Q: What surface of the target, a cupin type-2 domain-containing protein, does the binder cover?

A: It lies across several loops and neighbouring strands, including the target's C-terminal stretch.

Q: The target sequence is: MYNKNSSDGYRSTIEGIKQKILVYGENTLMEELKMKKGTRIPTHQHPQEQTGYLVTGKTRLTINDQVYNCNPGDSWCIPCNAKHANYAIRDSVIIEIFSPVREDLHPDTEYAPFIQSWNR

The starting 85-residue minibinder is: GLKKLKKLLKKLKKLLKEIQKEKKKAKTPKQREKLLELIEEFFDEVSEFEKEAEKEIKKGKSKELEKLYKEYKKLVKIFNKRFPF

In silico complex, binder last:
Amino acid sequence: MYNKNSSDGYRSTIEGIKQKILVYGENTLMEELKMKKGTRIPTHQHPQEQTGYLVTGKTRLTINDQVYNCNPGDSWCIPCNAKHANYAIRDSVIIEIFSPVREDLHPDTEYAPFIQSWNR
Amino acid sequence: GLKKLKKLLKKLKKLLKEIQKEKKKAKTPKQREKLLELIEEFFDEVSEFEKEAEKEIKKGKSKELEKLYKEYKKLVKIFNKRFPF
């Protein structure tokens, strides 16, 4: 799968936050996250491992009890089911990758992602 | 057990209604923060439901457990369409 950069496919979830699925395959899904200064992704968790990369801006990332001030070029890994949150200190662009694929984000699925053994 | 799952499902339904209502109202920073707190509570209750459901699955699947889990998945699907974090 190949996806050209475009202005299409952004979803506004919370005021000042936009998300776009960029590409996905059998095992991974890549998402772009845009955050206006002062917005936050609330504390949450999911079974998929998540990696991230800060393209521009500055964020305060919390993974469990650890806090990281992220600058452009920084990367991180959020372990499976680790609670995490992210606060935009500046207008920020983040690339996030999930493995396995987030079925709740995948265009072809409607199921909750937390108990995969129930469905597979 | 199954009684606990039923209680958690009822709480999730109530939270989803509150979140939908608060989403329509959230215009000030204080109102937006209230919405985020409700969303965080919803995620916490989802985590509790999944933990309890996993215990019941290990005991063996039942028709009542399957019905509860289907209803739960419908709620989470509605929530995830709006807040795919």

How are replacements judged?

A: Each round alters the best binder so far, called the reference, and is compared with it. Every structure, gain, loss and tie is a computed estimate, not a measurement. Replaced residues belong to the binder, and the partners they touch to the target.

Q: In helix 3, Lys77 grazes target Glu110 and Asn80 rests against Asp104. Does K77H+N80K hold the target as well as before?

A: Yes, and it is predicted to hold better, becoming the reference. His77 meets target Tyr111, and Lys80 forms a salt bridge with Asp104 despite nearby Arg102. Either could help.

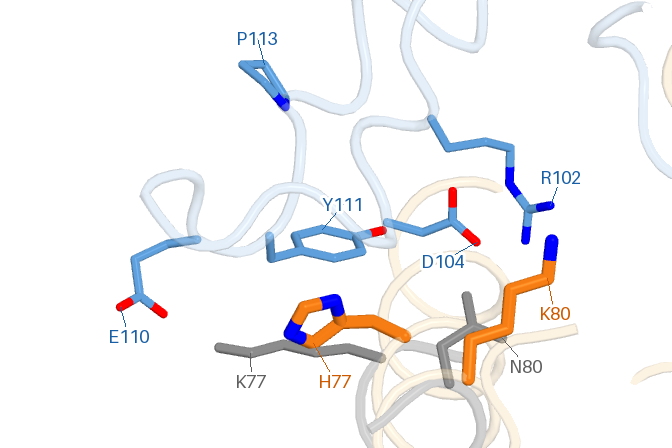
K77H+N80K is shown near target Arg102, Asp104 and Tyr111, with old side chains gray, new ones orange and target residues blue. The close-ups each come from a single predicted structure, whose polar contacts are dashed; the text follows the consensus of the predictions, so the two can differ.

Q: Glu50 in helix 2 has no steady partner, and Arg82 in helix 3 brushes target Thr13. Does E50L+R82V improve, impair or maintain binding?

A: It likely impairs it, so the reference stays. Leu50 gains target Ile115, while binder His77 loses Tyr111. The contacts offer no clear explanation.

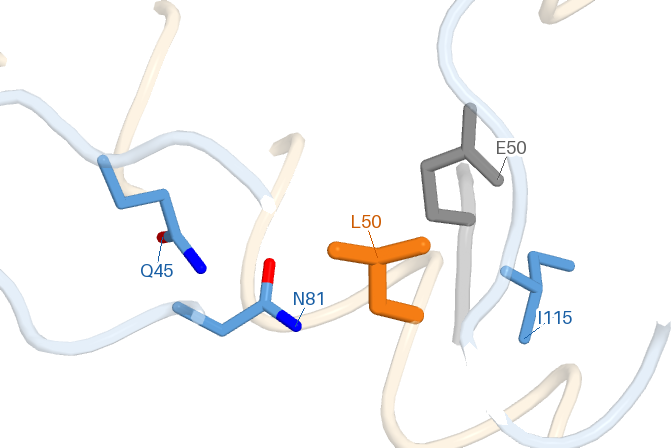
E50L is shown with target Gln45, Asn81 and Ile115.

Q: In helix 2, Leu35 lacks a steady partner, while Leu36 lies against target Ile14, Arg40 and Pro42. Is L35W+L36F+R82V favourable?

A: Yes, favourable in the prediction, and all three carry forward. Trp35 reaches target Ile14, Phe36 keeps leucine's partners, and Val82 still only brushes Thr13. The rings may cover this largely nonpolar patch more fully, though no replacement is isolated.

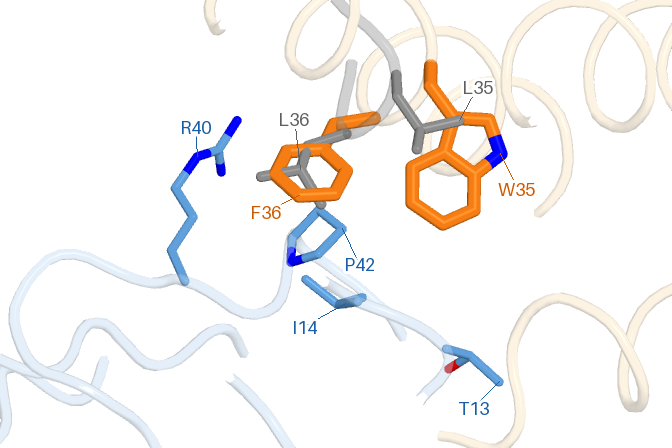
L35W+L36F is shown with target Thr13, Ile14, Arg40 and Pro42.

Q: The binder's terminal Phe85 nestles among target Ile14, Ile17, Gln19, Ile41 and His44. Does F85N hold on as well?

A: No, its modelled hold is weaker. Asn85 hydrogen-bonds to target Gln19 but gives up Ile14 and Ile17, suggesting that a small amide cannot replace a ring's hydrophobic packing.

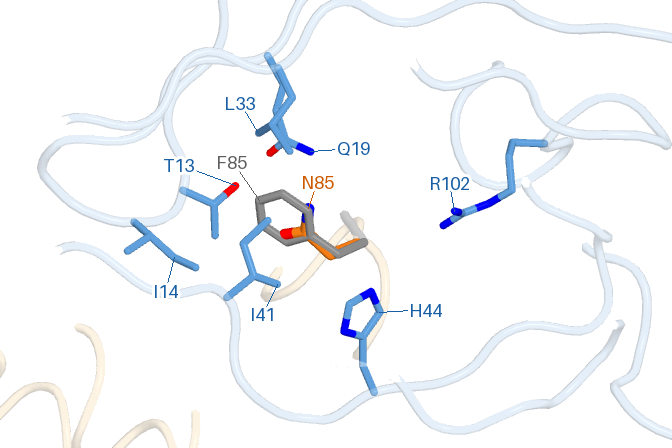
F85N is shown with target Ile14, Gln19, Ile41 and His44.

Q: In helix 2, Glu40 touches target Pro42 and hydrogen-bonds to Thr43's backbone, while Ile57 touches Trp118. What is the estimate for E40A+I57V?

A: It likely impairs binding. Val57 keeps target Trp118, but Ala40 scarcely reaches Thr43. The lost hydrogen bond is a plausible cost, although the smaller valine may contribute.

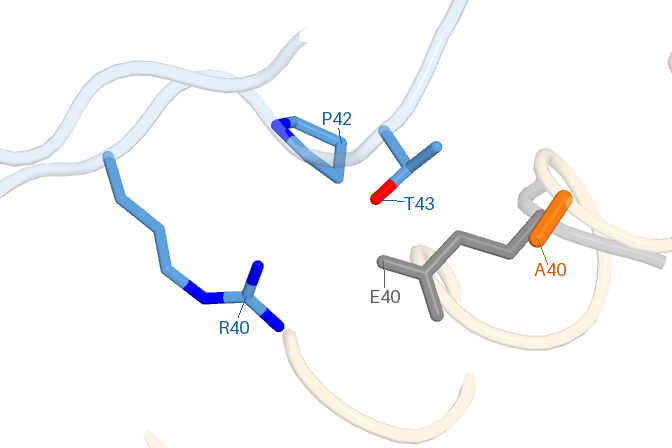
E40A is shown with target Arg40, Pro42 and Thr43.

Q: Binder Phe36 covers target Ile14, Arg40 and Pro42. Is F36Y+I57V, again shortening the side chain beside target Trp118, favourable?

A: No, it is predicted to be unfavourable. Both positions keep their partners, and Tyr36 adds a hydrogen bond to target Arg40's backbone, so the contacts do not explain the decline.

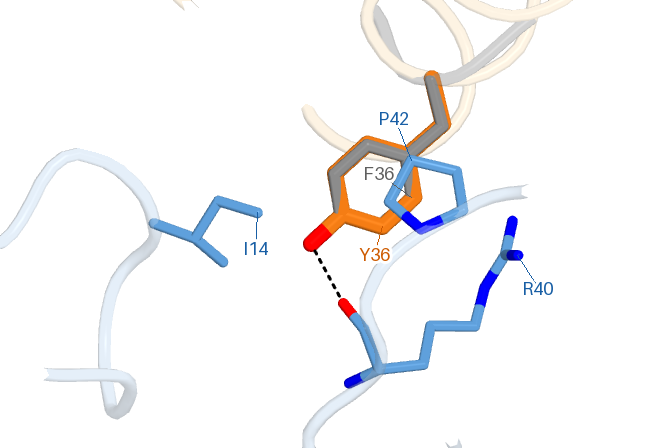
F36Y is shown with target Ile14, Arg40 and Pro42.

Q: Along helix 2, Glu33 pairs with target Arg40, Phe43 lies on His44 and Gln45, and Glu50 grazes Ile115. Does E33F+F43Y+E50V hold on as well?

A: No, its predicted hold is far weaker. Tyr43 and Val50 both gain target Phe114, but Phe33 forfeits the salt bridge. That loss, or burying tyrosine's hydroxyl, may outweigh the added packing.

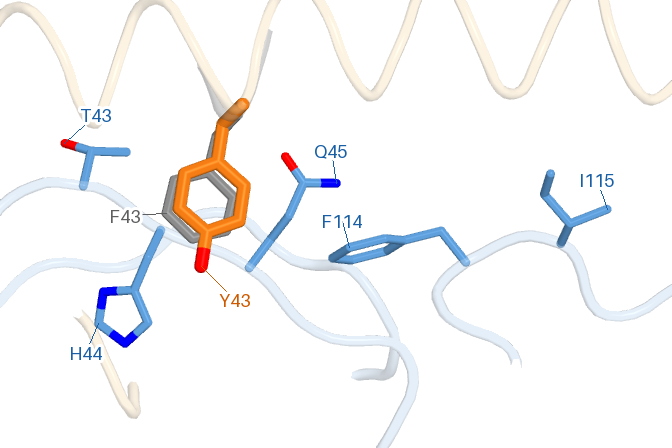
F43Y is shown with target His44, Gln45 and Phe114.

Q: Binder Glu50 still grazes target Ile115, and Lys80 pairs with Asp104 near Arg102. How should E50L+K80Y affect binding?

A: It likely improves it, and this becomes the reference. Leu50 settles against target Pro113, Phe114 and Ile115. Tyr80 meets His46 and Tyr111 and hydrogen-bonds to Gln45's backbone. Broader packing and relief of repulsion from Arg102 may both help. E50L also appears in an earlier losing pair, so its company seems to matter.

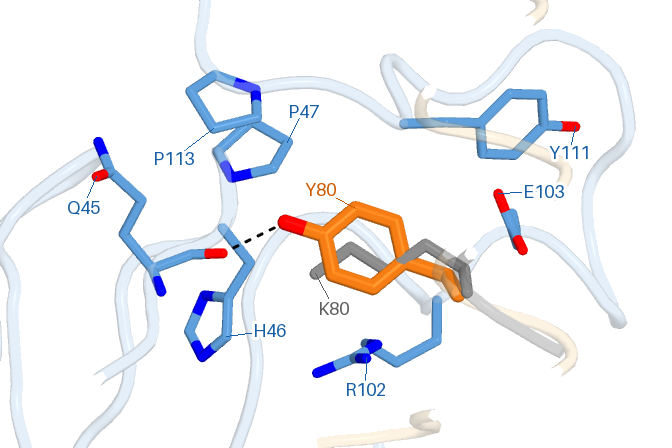
K80Y is shown with target Gln45, His46, Arg102 and Tyr111.

Q: Lys30 in helix 2 has no lasting target contact. Is K30E favourable?

A: It is predicted to be neutral and is not kept. Glu30 also lacks a partner, which may be why reversing the charge matters little.

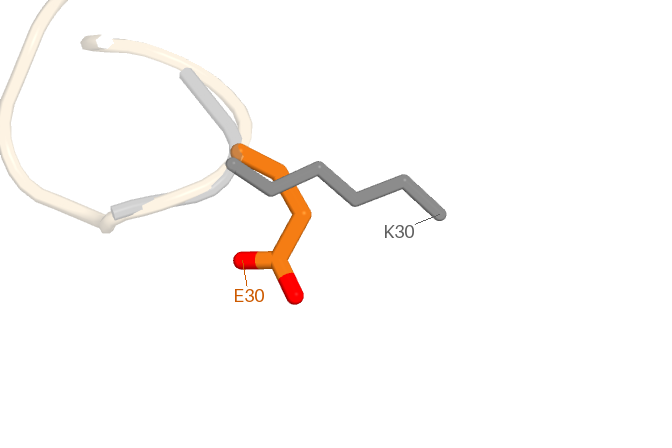
K30E is shown with no target residue close enough to draw.

Q: Tyr72 in helix 3 touches target Ala112 and hydrogen-bonds to Pro113's backbone, while Phe83 in the binder's tail touches Pro42 and His44. Does Y72H+F83W hold on as well?

A: No, it is expected to hold less well. Trp83 adds target Ile14, but His72 loses steady contact, perhaps because histidine lacks tyrosine's reach.

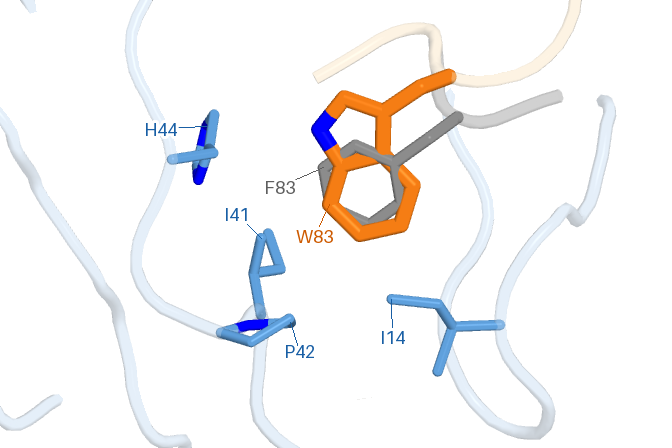
F83W is shown with target Ile14, Pro42 and His44.

Q: In helix 2, Val46 touches target Pro113, while Glu54 touches Ile115 and hydrogen-bonds to Gln116 and Ser117. What is the estimate for V46I+E54H?

A: It likely impairs binding. Neither new side chain keeps a steady partner, which probably loosens the grip on the target's C-terminal stretch.

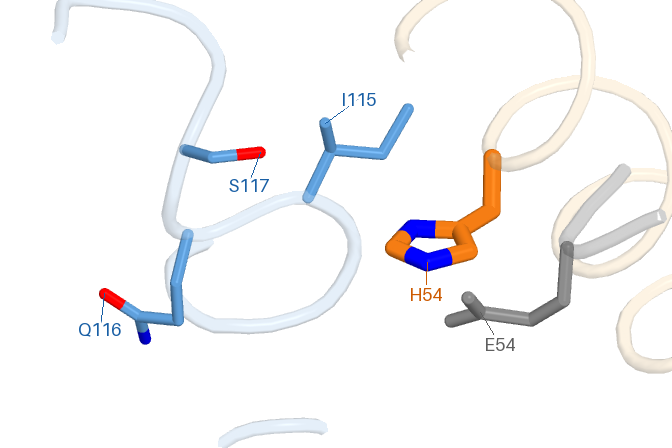
E54H is shown with target Ile115, Gln116 and Ser117.

Q: Binder loop residue Lys61 hydrogen-bonds to target Trp118's backbone, and Tyr80 engages Gln45, His46 and Tyr111. Is K61W+Y80Q favourable?

A: No, it is computed to be strongly unfavourable. Trp61 has no steady contact, and Gln80 merely skims target Asp104. Weakening two separate attachment points may explain the large drop.

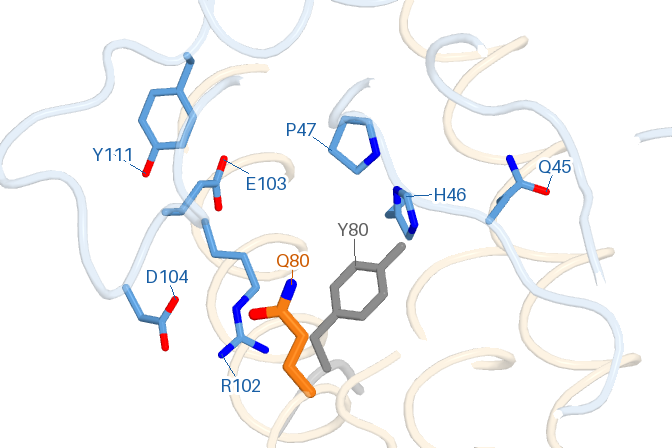
Y80Q is shown with target Gln45, His46, Asp104 and Tyr111.

Q: Binder Glu40 now pairs with target Arg40, Lys73 in helix 3 touches Ala112, and Phe85 sits among Ile14, Ile17 and Ile41. Does E40L+K73H+F85R hold on as well?

A: No, it is predicted to fare far worse. The binder cannot be placed reliably, so its new contacts are unknown. Removing a salt bridge and putting charge among isoleucines are both plausible causes.

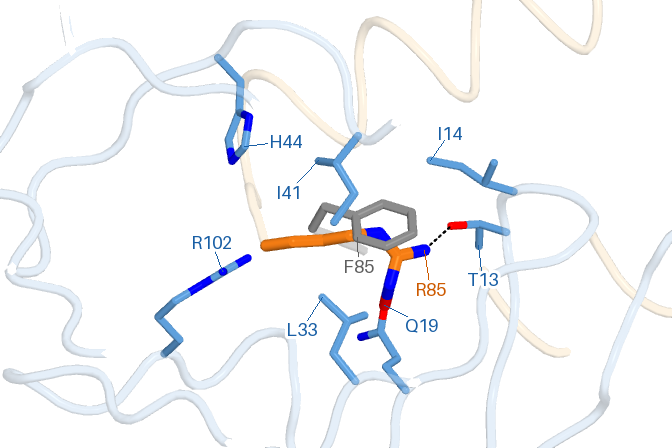
F85R is shown with target Ile14, Ile41, His44 and Arg102.

Q: Ile19 in helix 1 has no steady target partner. Does I19V improve, impair or maintain binding?

A: It likely improves it, and is carried forward. Val19 has no partner either. Binder Ser47 gains a hydrogen bond to target Gln45, but any link is indirect and the cause is unclear.

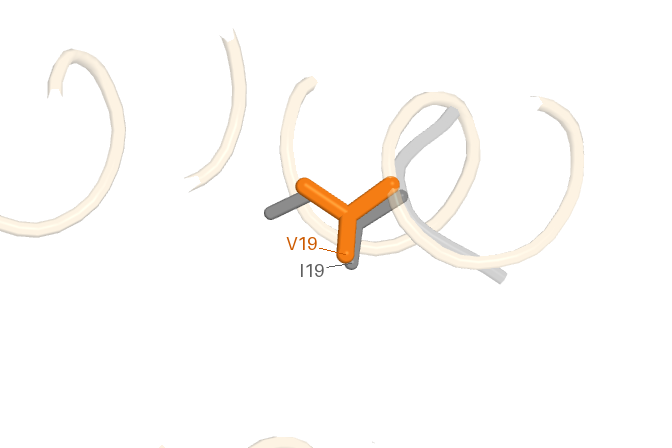
I19V is shown with no target residue near enough to draw.

Q: Binder Glu40 engages target Arg40, Pro42 and Thr43, while Lys61 holds Trp118. Is E40R+K61R favourable?

A: No, the prediction is strongly unfavourable. Arg61 preserves the Trp118 contacts, but binder Arg40 only brushes Thr43, and binder Glu54 loses its hydrogen bonds. Swapping an acid for a positive charge near the target's arginine is the likeliest problem.

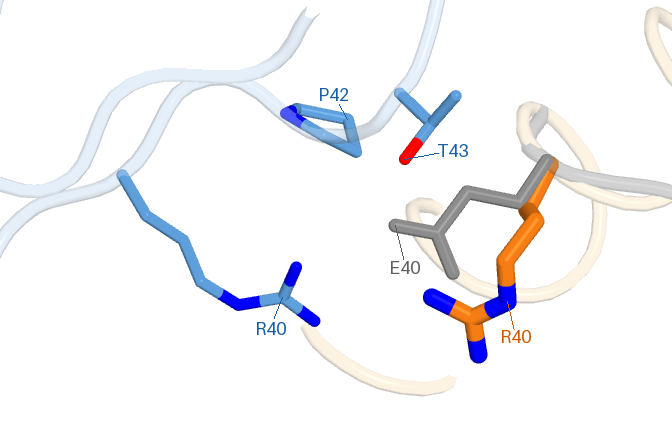
E40R is shown with target Arg40, Pro42 and Thr43.

Q: In helix 2, Arg32 and Glu33 form salt bridges with target Glu15 and Arg40, respectively. Does R32E+E33P hold on as well?

A: No, it holds less well in the model. Both bridges disappear, probably costing electrostatic attraction, and proline may also disturb the helix.

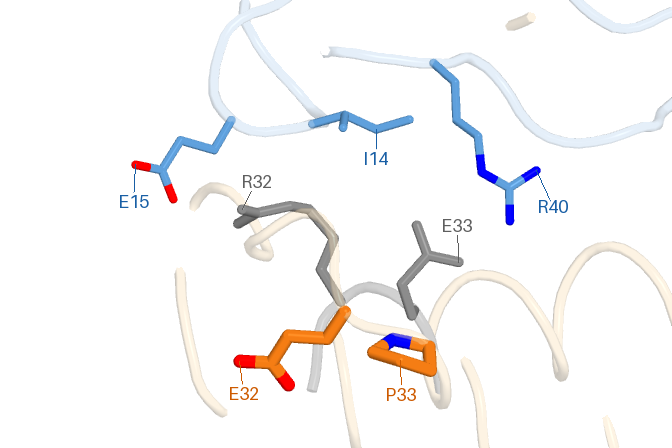
R32E+E33P is shown with target Ile14, Glu15 and Arg40.

Q: Binder Phe43 lies on target His44 and Gln45, and Leu65 in helix 3 touches Trp118. What is the estimate for F43N+L65I?

A: It likely impairs binding. Ile65 keeps target Trp118, while Asn43 touches His44 and hydrogen-bonds to Gln45's backbone. That bond may not repay the missing ring and the hydrogen bonds lost at binder Ser47 and Glu54.

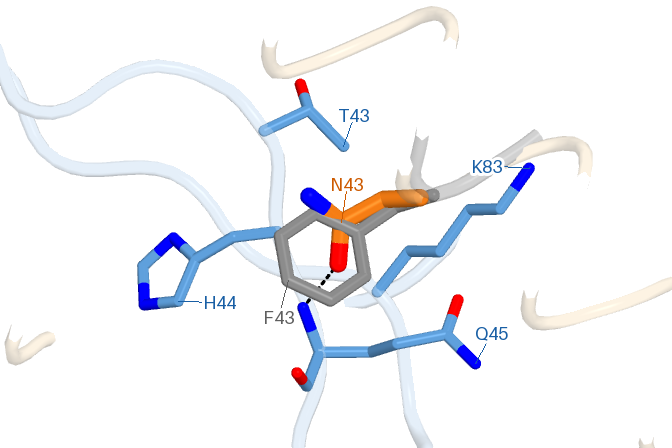
F43N is shown with target His44, Gln45 and Lys83.

Q: Binder Glu33 pairs with target Arg40, Leu50 spans Pro113 to Ile115, and Lys70 in helix 3 grazes Glu110. Is E33V+L50V+K70R favourable?

A: No, it is predicted to be much worse. Val33 and Arg70 lack steady partners, and Val50 retains only target Phe114. The lost salt bridge and thinner packing plausibly add up.

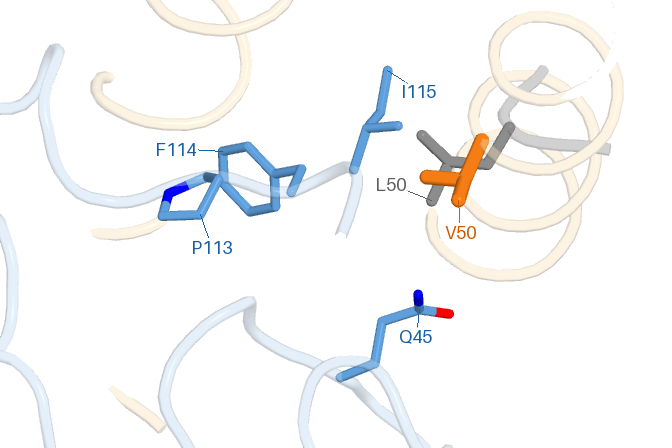
L50V is shown with target Pro113, Phe114 and Ile115.

Q: Binder Leu50 covers that same patch, while Tyr69 in helix 3 touches target Trp118 and hydrogen-bonds to Ile115's backbone. Does L50K+Y69D hold on as well?

A: No, its expected hold is weaker. Lys50 hydrogen-bonds to target Asn81 instead, and Asp69 hardly reaches Trp118. Charged side chains seem poorly suited to this hydrophobic stretch.

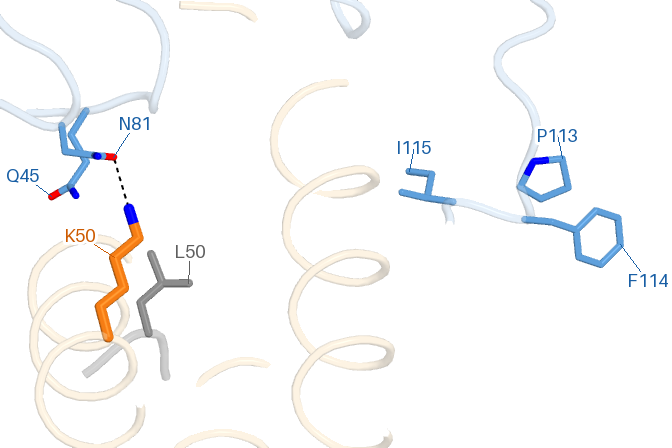
L50K is shown with target Asn81, Pro113, Phe114 and Ile115.

Q: Which design comes out best overall?

A: The one carrying I19V+L35W+L36F+E50L+K77H+N80Y+R82V. It is predicted to be far better than the start, with a confidently modelled interface.

Its sequence is: GLKKLKKLLKKLKKLLKEVQKEKKKAKTPKQREKWFELIEEFFDEVSEFLKEAEKEIKKGKSKELEKLYKEYKKLVHIFYKVFPF

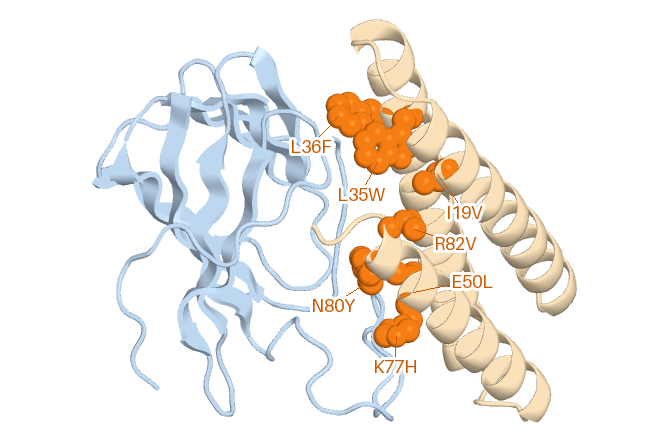
The whole complex is shown with the target pale blue, the binder pale orange and side chains that differ from the start as orange spheres.

Q: What does this target want from a binder?

A: The predictions favour aromatic rings at binder positions 35, 36, 43, 83 and 85, covering the region around target Ile14, Pro42 and His44. Phe85 has the most direct support, since it is replaced on its own. They also favour binder Tyr80 against target His46 and Tyr111, and binder Leu50, Tyr69 and Tyr72 along target Ala112 to Trp118.

Around that packing, they favour acids at binder positions 33 and 40 for target Arg40, binder Arg32 for target Glu15, and hydrogen bonds from binder Glu54 and Lys61 to the target's C-terminal stretch.

They disfavour breaking those salt bridges, trading interface rings for small polar groups, and putting charge on hydrophobic patches. Most of these preferences are inferred from combined replacements, and an extra contact alone does not ensure better predicted binding.